# Side-chain requirements for a minibinder against a bacterial HIT domain protein

The site on this bacterial HIT domain-containing protein poses a mixed chemical problem. Aromatic and aliphatic side chains lie beside glycine-rich loops with exposed backbone, so a binder has to cover nonpolar surface while compensating the polar groups it takes out of water. The starting design is a 75-residue minibinder with four helices. All structures and outcomes described here are model predictions, and none is an experimental measurement.

Target sequence: MANNLWAPWRMQFIEDTRGKEKEEGCVFCHLLQEPGNDRDKLILWRGQRTLVVMNKYPYTNGHLLVMPLRHVGELHLLTRDEQADMVHAMGEAIQILRETLKTEGINCGLNLGKPAGAGVLGHVHIHIVPRWVGDTNFLPIISDTRTLPEYLQTTYDRLVANFQKLTL

Starting binder sequence: MNFIDRIPAFLMELRREFIRKNFASPAEFLFSGEGNQRFRKKMRKALREWLKENGVYDEEDIEDIIDYAEPYIMI

Computed backbone of the complex, before any changes:
């Protein structure tokens, strides 16, 4: 299981989800509903109302996503507690990235609506993108599918211990 | 290696080259609505052709694979 992070791409999984409701097809809701451990799912932190997960298709090393546990597509529909929890998780995640990966900068933001570039329309998520000087060609070692799962798991293992400290 | 297992690497390389040619950084692309729309169209076309080159001809299967892959590569 852990040696194939790309298992959801298998034809059988695609056929099993064919024609399902939009919410059931949400990649984030699906992640929350599937059995399995957090390491295989790249889940770094499960808060009371929020989730922090590594992007399976990172733009830079350590690209994280912060989202509500609820399937909600609009910021104003989040409760104030959810909004506060998301900003808190974002701040803690940024500090962990700085300490662990020695990132030189961080871009944070979200895309709302398809014209803005949103890939998942119904479930709001904040991007946290670590930056280093000269990172325009970042991720040359991910061009081989055999090395991408190992790369993601290595980064996960470096980050998760510091996230687990937060839950204490 | 099964060709389906190669889809992530194919899409990641396609995105990396698109970003390299058109943007100053991955973050600039990520937050560019026009850039994302252009890449989405390029990705869907390229993956369709790549699937046909690898023996996938059923149009329903092709569209389902593309529709499944799109949210992952566009996040």
């Amino acid at each position: 299981m852990a040696n194939n992070l790309w298992a959801p791409w298998r034809m059988q999984f695609i056929e099993d989800t064919r024609g399902k409701e939009k919410e059931e097809g949400c990649v984030f809701c699906h992640l929350l509903q599937e059995p399995g451990n957090d390491r295989d799912k790249l889940i770094l932190w499960r808060g009371q109302r929020t989730l922090v997960v590594m992007n399976k298709y990172p733009y830079t090393n350590g690209h994280l996503l912060v989202m509500p546990l609820r399937h909600v597509g609009e910021l104003h529909l989040l409760t104030r507690d959810e909004q506060a929890d998301m900003v808190h998780a974002m701040g803690e995640a940024i500090q962990i990235l700085r300490e662990t990966l020695k990132t030189e900068g961080i871009n944070c933001g979200l895309n709302l609506g398809k014209p803005a570039g949103a890939g998942v329309l119904g479930h709001v998520h904040i991007h946290i993108v670590p930056r280093w000087v000269g990172d325009t060609n970042f991720l040359p070692i991910i061009s081989d599918t055999r090395t991408l799962p190992e790369y993601l798991q290595t980064t996960y293992d470096r980050l998760v211990a510091n996230f687990q400290k937060l839950t204490l | 290696m099964n060709f389906i297992d190669r889809i992530p690497a194919f899409l990641m390389e396609l995105r990396r080259e698109f970003i390299r040619k058109n943007f100053a950084s991955p973050a600039e692309f990520l937050f560019s609505g026009e850039g994302n729309q252009r890449f989405r169209k390029k990705m869907r076309k390229a993956l369709r052709e790549w699937l046909k080159e690898n023996g996938v001809y059923d149009e329903e299967d092709i569209e389902d694979i593309i529709d499944y892959a799109e949210p992952y590569i566009m996040i």

Each candidate is made from the best design so far, called the template, and is compared with it. Changes always refer to binder residues.

## Helices 1 and 2 and the C-terminus

Arg6Glu, in helix 1, is predicted to be neutral. The arginine only grazes target Thr145, and the glutamate has no persistent partner, which suggests that this position is too peripheral for its charge to matter. Elsewhere, binder Arg40 gains a hydrogen bond to the backbone of target Lys114 and binder Glu70 forms a salt bridge with that lysine, to no net benefit. The starting design remains the template.

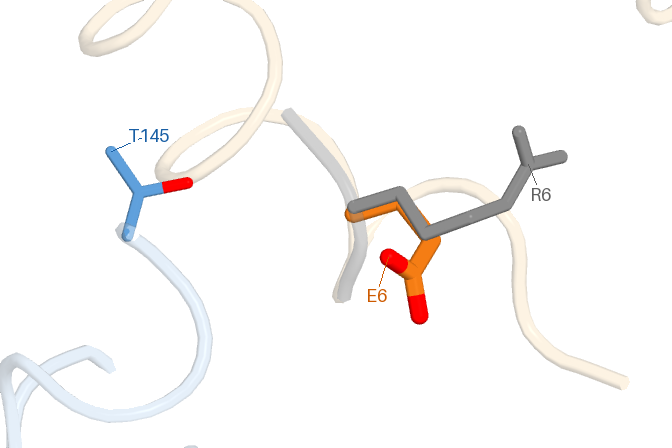
Arg6Glu beside target Thr145, with the old side chain in gray, the new one in orange and the target in blue. Here and below, any dashes link polar atoms that lie close in one sampled model; a bond that most other predictions lack is treated as absent in the text.

Ala9Leu + Pro26Ser ranks about level with the template and is not retained. In helix 1, the longer leucine exchanges target Thr145 for the nonpolar Ile142 and Leu148. In helix 2, serine keeps the proline's contact with target Tyr59 but loses Thr60 and Thr136. The changes may offset each other, or both may matter little.

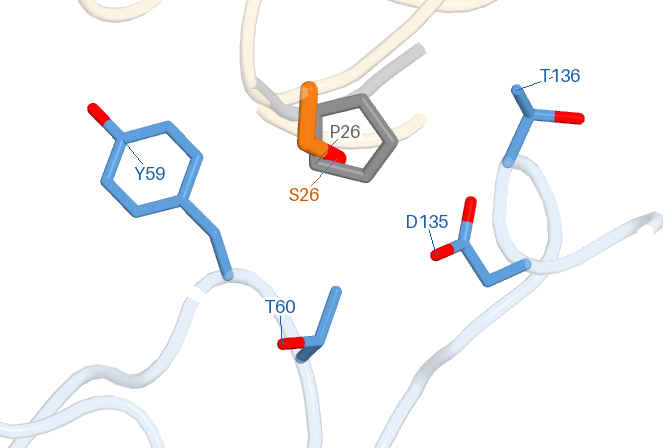
Pro26Ser with target Tyr59, Thr60, Asp135 and Thr136.

Ile7Lys + Pro8Leu, in helix 1, ranks lower and is set aside. Binder Ile7 rests against target Trp9, whereas the lysine makes no lasting contact. Binder Pro8 touches target Trp6, Trp9 and Tyr57, of which leucine keeps only Tyr57. Reduced cover of the tryptophans is a possible cause, but the cost cannot be assigned to either change.

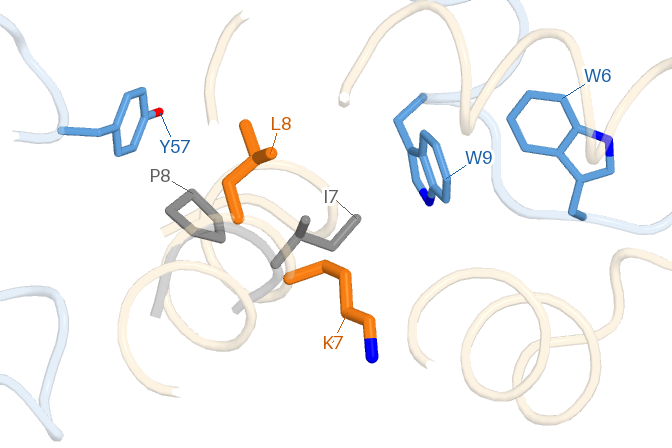
Ile7Lys + Pro8Leu with target Trp6, Trp9 and Tyr57.

Phe31Asn + Ile75Leu is predicted to be strongly deleterious. In helix 2, binder Phe31 lies against target Gly109 and His127, strand residues that the small, polar asparagine fails to hold. The binder's terminal Ile75 sits among target Phe28, Leu65 and Val120, with its backbone hydrogen bonded to target Asn55 and Tyr59. Leucine instead lies against target Tyr59 and bonds through its backbone to target Asn111, and the whole binder shifts. Leaving these packing sites probably explains the drop, although their shares are unresolved. The template is unchanged.

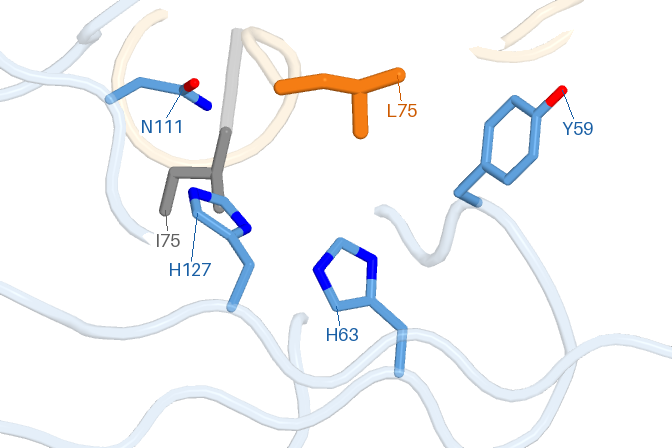
Ile75Leu with target Tyr59, His63, Asn111 and His127, with the old binder superimposed on the new pose.

## Helix 4 and the region around target Thr136

Pro71Leu, in helix 4, leaves the ranking essentially where it is and is not adopted. Both side chains contact target Val27, so one nonpolar residue appears to stand in for the other. The hydrogen bond from binder Arg15 to target Tyr59 disappears without an evident penalty.

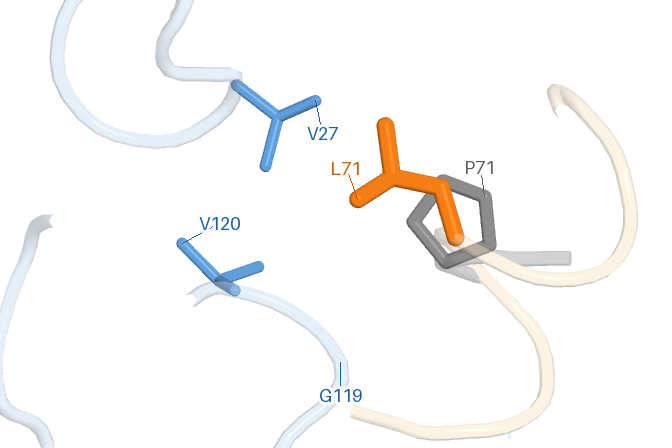
Pro71Leu with target Val27, Gly119 and Val120.

For Arg16Gly + Pro26Ala, the prediction is again neutral, and the template stays. Binder Arg16, in helix 1, only brushes target Asn137, Phe138 and Leu139, and glycine keeps a marginal contact with Leu139. Alanine at binder position 26, like serine before it, retains only target Tyr59. The proline's additional contacts therefore seem dispensable.

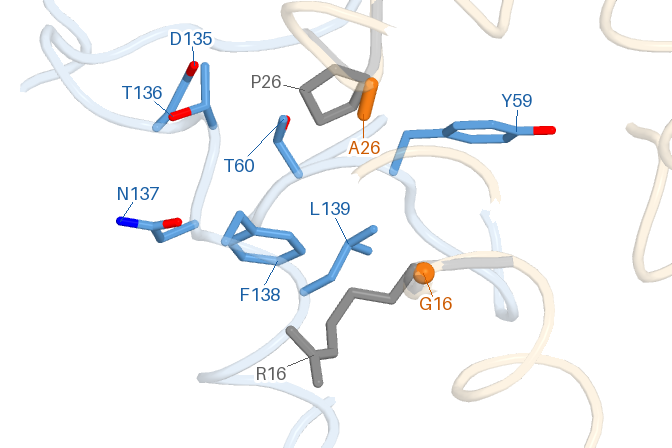
Arg16Gly + Pro26Ala with target Tyr59, Thr60 and the segment from Asp135 to Leu139.

Arg20His + Tyr68Val is neither superior nor inferior by the score and is not carried forward. In helix 1, histidine turns a glancing contact with target Asn137 into packing and a hydrogen bond. In helix 4, valine loses the tyrosine's hydrogen bond to the backbone of target Pro8 but still touches target Pro8, Trp9, Phe13 and Ile14. Nonpolar contact may suffice on this patch, unless the histidine is masking a loss.

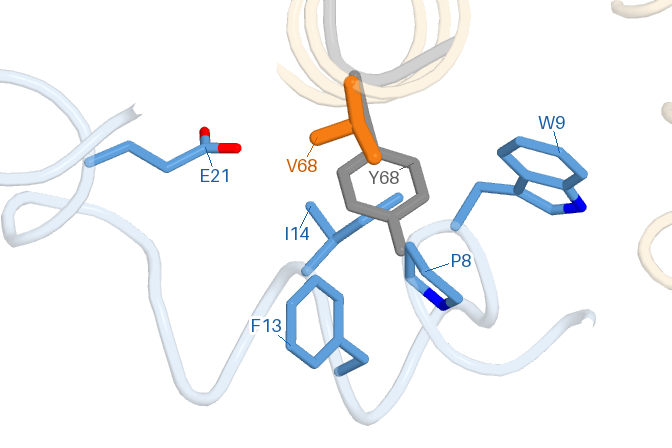
Tyr68Val with target Pro8, Trp9, Phe13, Ile14 and Glu21.

## The target's Tyr57 to Tyr59 loop and its surroundings

With Arg15Asp, the binder is predicted to bind far more weakly. In the template, this helix 1 arginine donates hydrogen bonds to the backbone of target Tyr57 and Pro58, lies against target Tyr57 and Tyr59, and also bonds to Tyr59. The aspartate candidate cannot be placed reliably on the target and is discarded. A short, negative side chain is presumably a poor partner for backbone carbonyls.

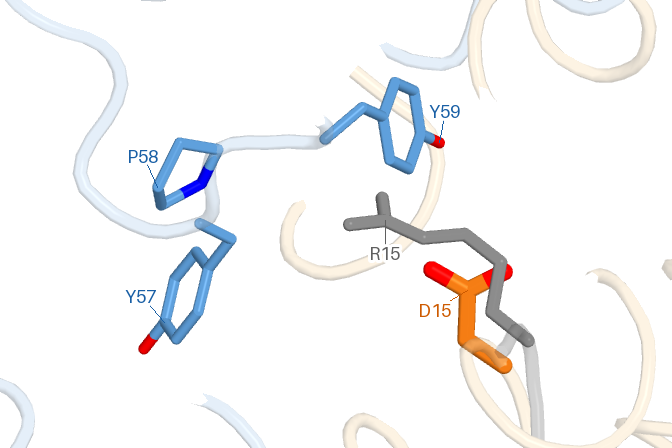
Arg15Asp with target Tyr57, Pro58 and Tyr59.

Arg15Tyr also ranks far lower, leaving the template in place. A tyrosine could in principle stack with the target's rings, yet no dependable binding geometry emerges. Together with the aspartate result, this suggests that the loop calls for arginine's reach, positive charge and hydrogen bond donors, and that bulk alone is insufficient.

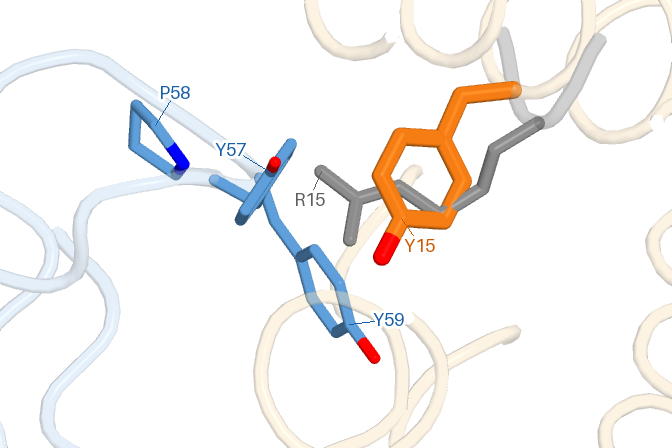
Arg15Tyr with target Tyr57, Pro58 and Tyr59.

Pro26Met + Phe31Leu, in helix 2, is markedly inferior by the score and is dropped. In the template, the proline touches target Tyr59, Thr60 and Thr136, and the phenylalanine covers target Gly109 and His127. The candidate's placement is too uncertain to assign new contacts. Earlier tolerance at binder position 26 casts suspicion on Phe31Leu, but methionine is larger than serine or alanine and could also contribute.

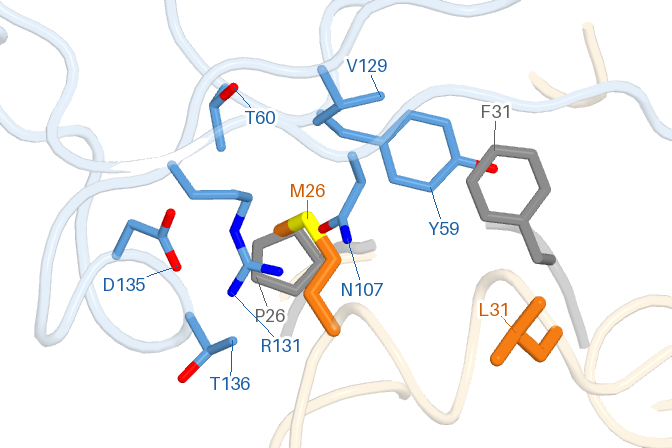
Pro26Met + Phe31Leu with target residues including Tyr59, Asn107, Val129, Arg131 and Thr136.

## Helix 3 and the strands facing helix 2

Asn36Arg, in helix 3, is predicted to be beneficial. The asparagine simply rests against target Gly117. Arginine keeps that contact and adds hydrogen bonds to the Gly117 backbone and to target Tyr59, while the backbone of binder Ile73 also gains a bond to Tyr59. The longer side chain probably helps by bridging separate target loops. This candidate becomes the template.

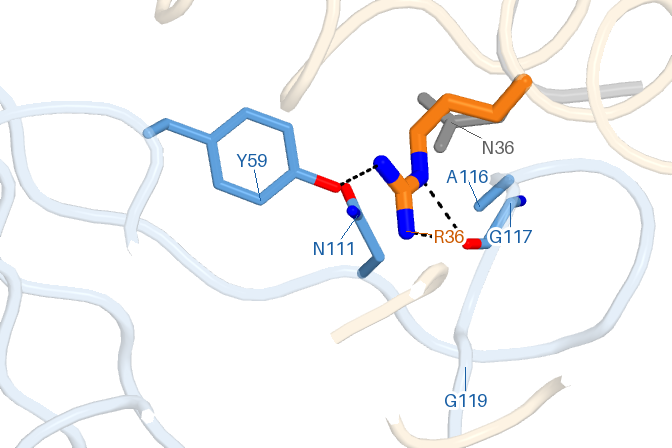
Asn36Arg with target Tyr59, Asn111, Ala116, Gly117 and Gly119.

Leu30Tyr + Tyr72His ranks far below the new template and is rejected. In helix 2, tyrosine preserves the leucine's contacts with target Tyr59, Asn111 and His127 and adds hydrogen bonds to target Asn111, His127 and the Gly109 backbone. In helix 4, histidine keeps target Val27 and Tyr57 and adds Trp9. These local gains do not explain the outcome. Among the losses elsewhere, binder Phe31 leaves target His127, so the larger residue at position 30 may be displacing its neighbor, although neither change is tested alone.

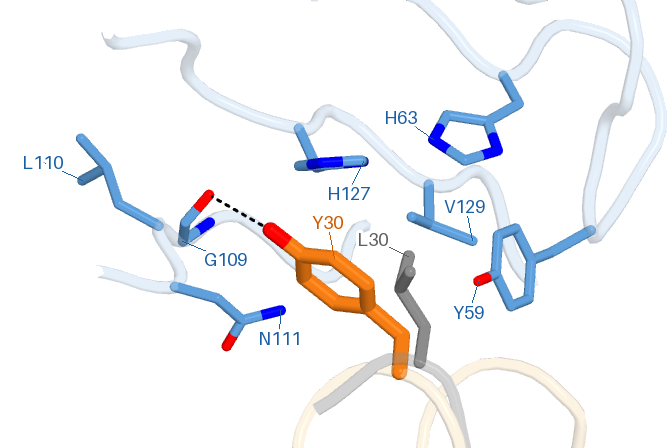
Leu30Tyr with target residues including Tyr59, Gly109, Asn111 and His127.

Phe31Leu on its own is predicted to weaken binding greatly, and the template keeps its phenylalanine. Leucine gives up target Gly109 and His127 and only skims Asn111. Nearby, binder Ala27 loses target Arg131 and binder Leu30 loses target Tyr59. Because glycine has no side chain, it can leave a flat strand surface that a ring covers better than a branched chain does. This interpretation fits the large drops of both earlier candidates that lack Phe31.

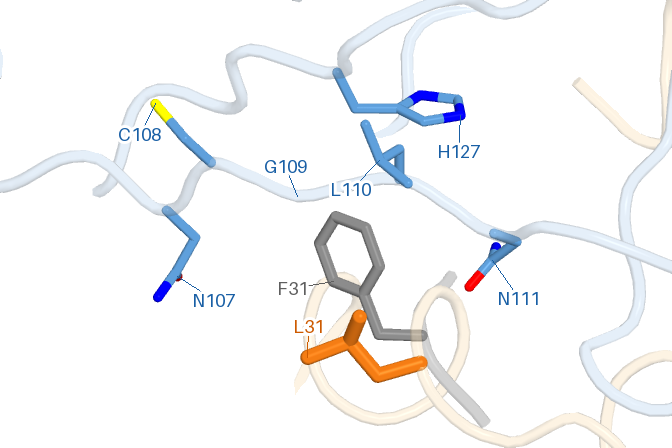
Phe31Leu with target His127 and the segment from Asn107 to Asn111.

## The helical segments around target Leu139 and Pro115

Pro8Phe + Arg16Met, in helix 1, ranks higher, and both changes enter the template. Binder position 8 contacts target Tyr57 both before and after the change. At position 16, arginine by this stage lies against target Leu139, and methionine extends the contact to target Pro140 and Ser143. Binder Arg20 also gains target Leu139. A flexible, uncharged side chain plausibly suits this largely nonpolar patch, but the benefit can be attributed only to the pair.

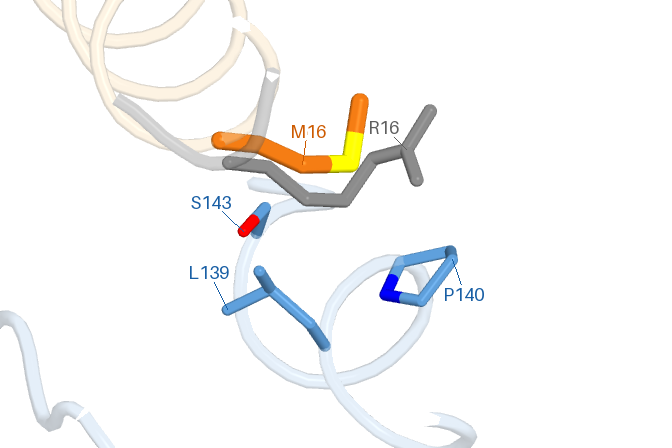
Arg16Met with target Leu139, Pro140 and Ser143.

Gln37Asn, in helix 3, is predicted to make no appreciable difference and is not kept. The shorter amide trades packing against target Pro115 for a hydrogen bond to the backbone of target Lys114, apparently an even exchange.

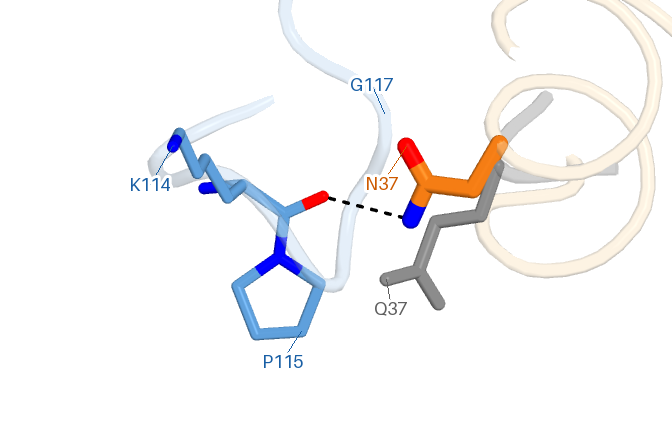
Gln37Asn with target Lys114, Pro115 and Gly117.

## The complete interface

The best design carries Pro8Phe + Arg16Met + Asn36Arg. It ranks far higher than the starting design, and its interface is predicted with confidence.

Final binder sequence: MNFIDRIFAFLMELRMEFIRKNFASPAEFLFSGEGRQRFRKKMRKALREWLKENGVYDEEDIEDIIDYAEPYIMI

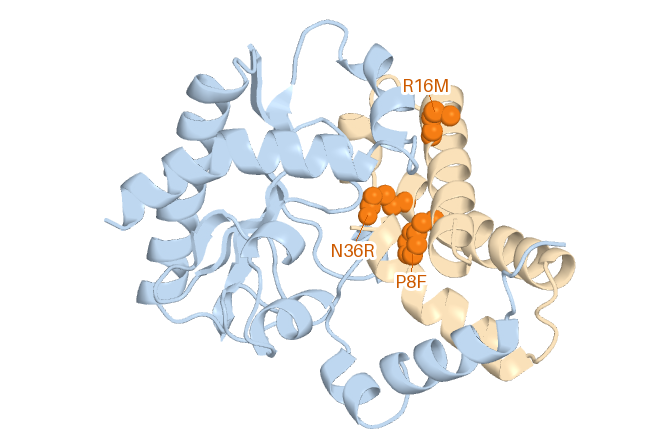
The final complex, with the target in pale blue, the binder in pale orange and the side chains that differ from the start as orange spheres.

The predictions favor a binder anchored by an arginine at position 15, which bonds to the backbone of target Tyr57 and Pro58, and a phenylalanine at position 31, which covers target Gly109 and His127. They also favor a long hydrogen bond donor, arginine, at position 36 to link target Tyr59 and Gly117. Single changes support each of these preferences. Binder Phe8 and Met16, against target Tyr57 and the Leu139 patch respectively, are favored as a pair. Retaining binder Leu30, Tyr72 and Ile75 for nonpolar packing is prudent, though the evidence comes only from combined changes.

Binder positions 6, 37 and 71 accept the replacements tried, and position 26 appears to accept small side chains. The predictions disfavor aspartate or tyrosine at position 15, loss of the ring at position 31 even to another hydrophobic residue, and the pairs Ile7Lys + Pro8Leu and Leu30Tyr + Tyr72His. Extra hydrogen bonds alone do not reliably raise a design's rank, and the favored designs add contacts while leaving the arginine and aromatic anchors in place.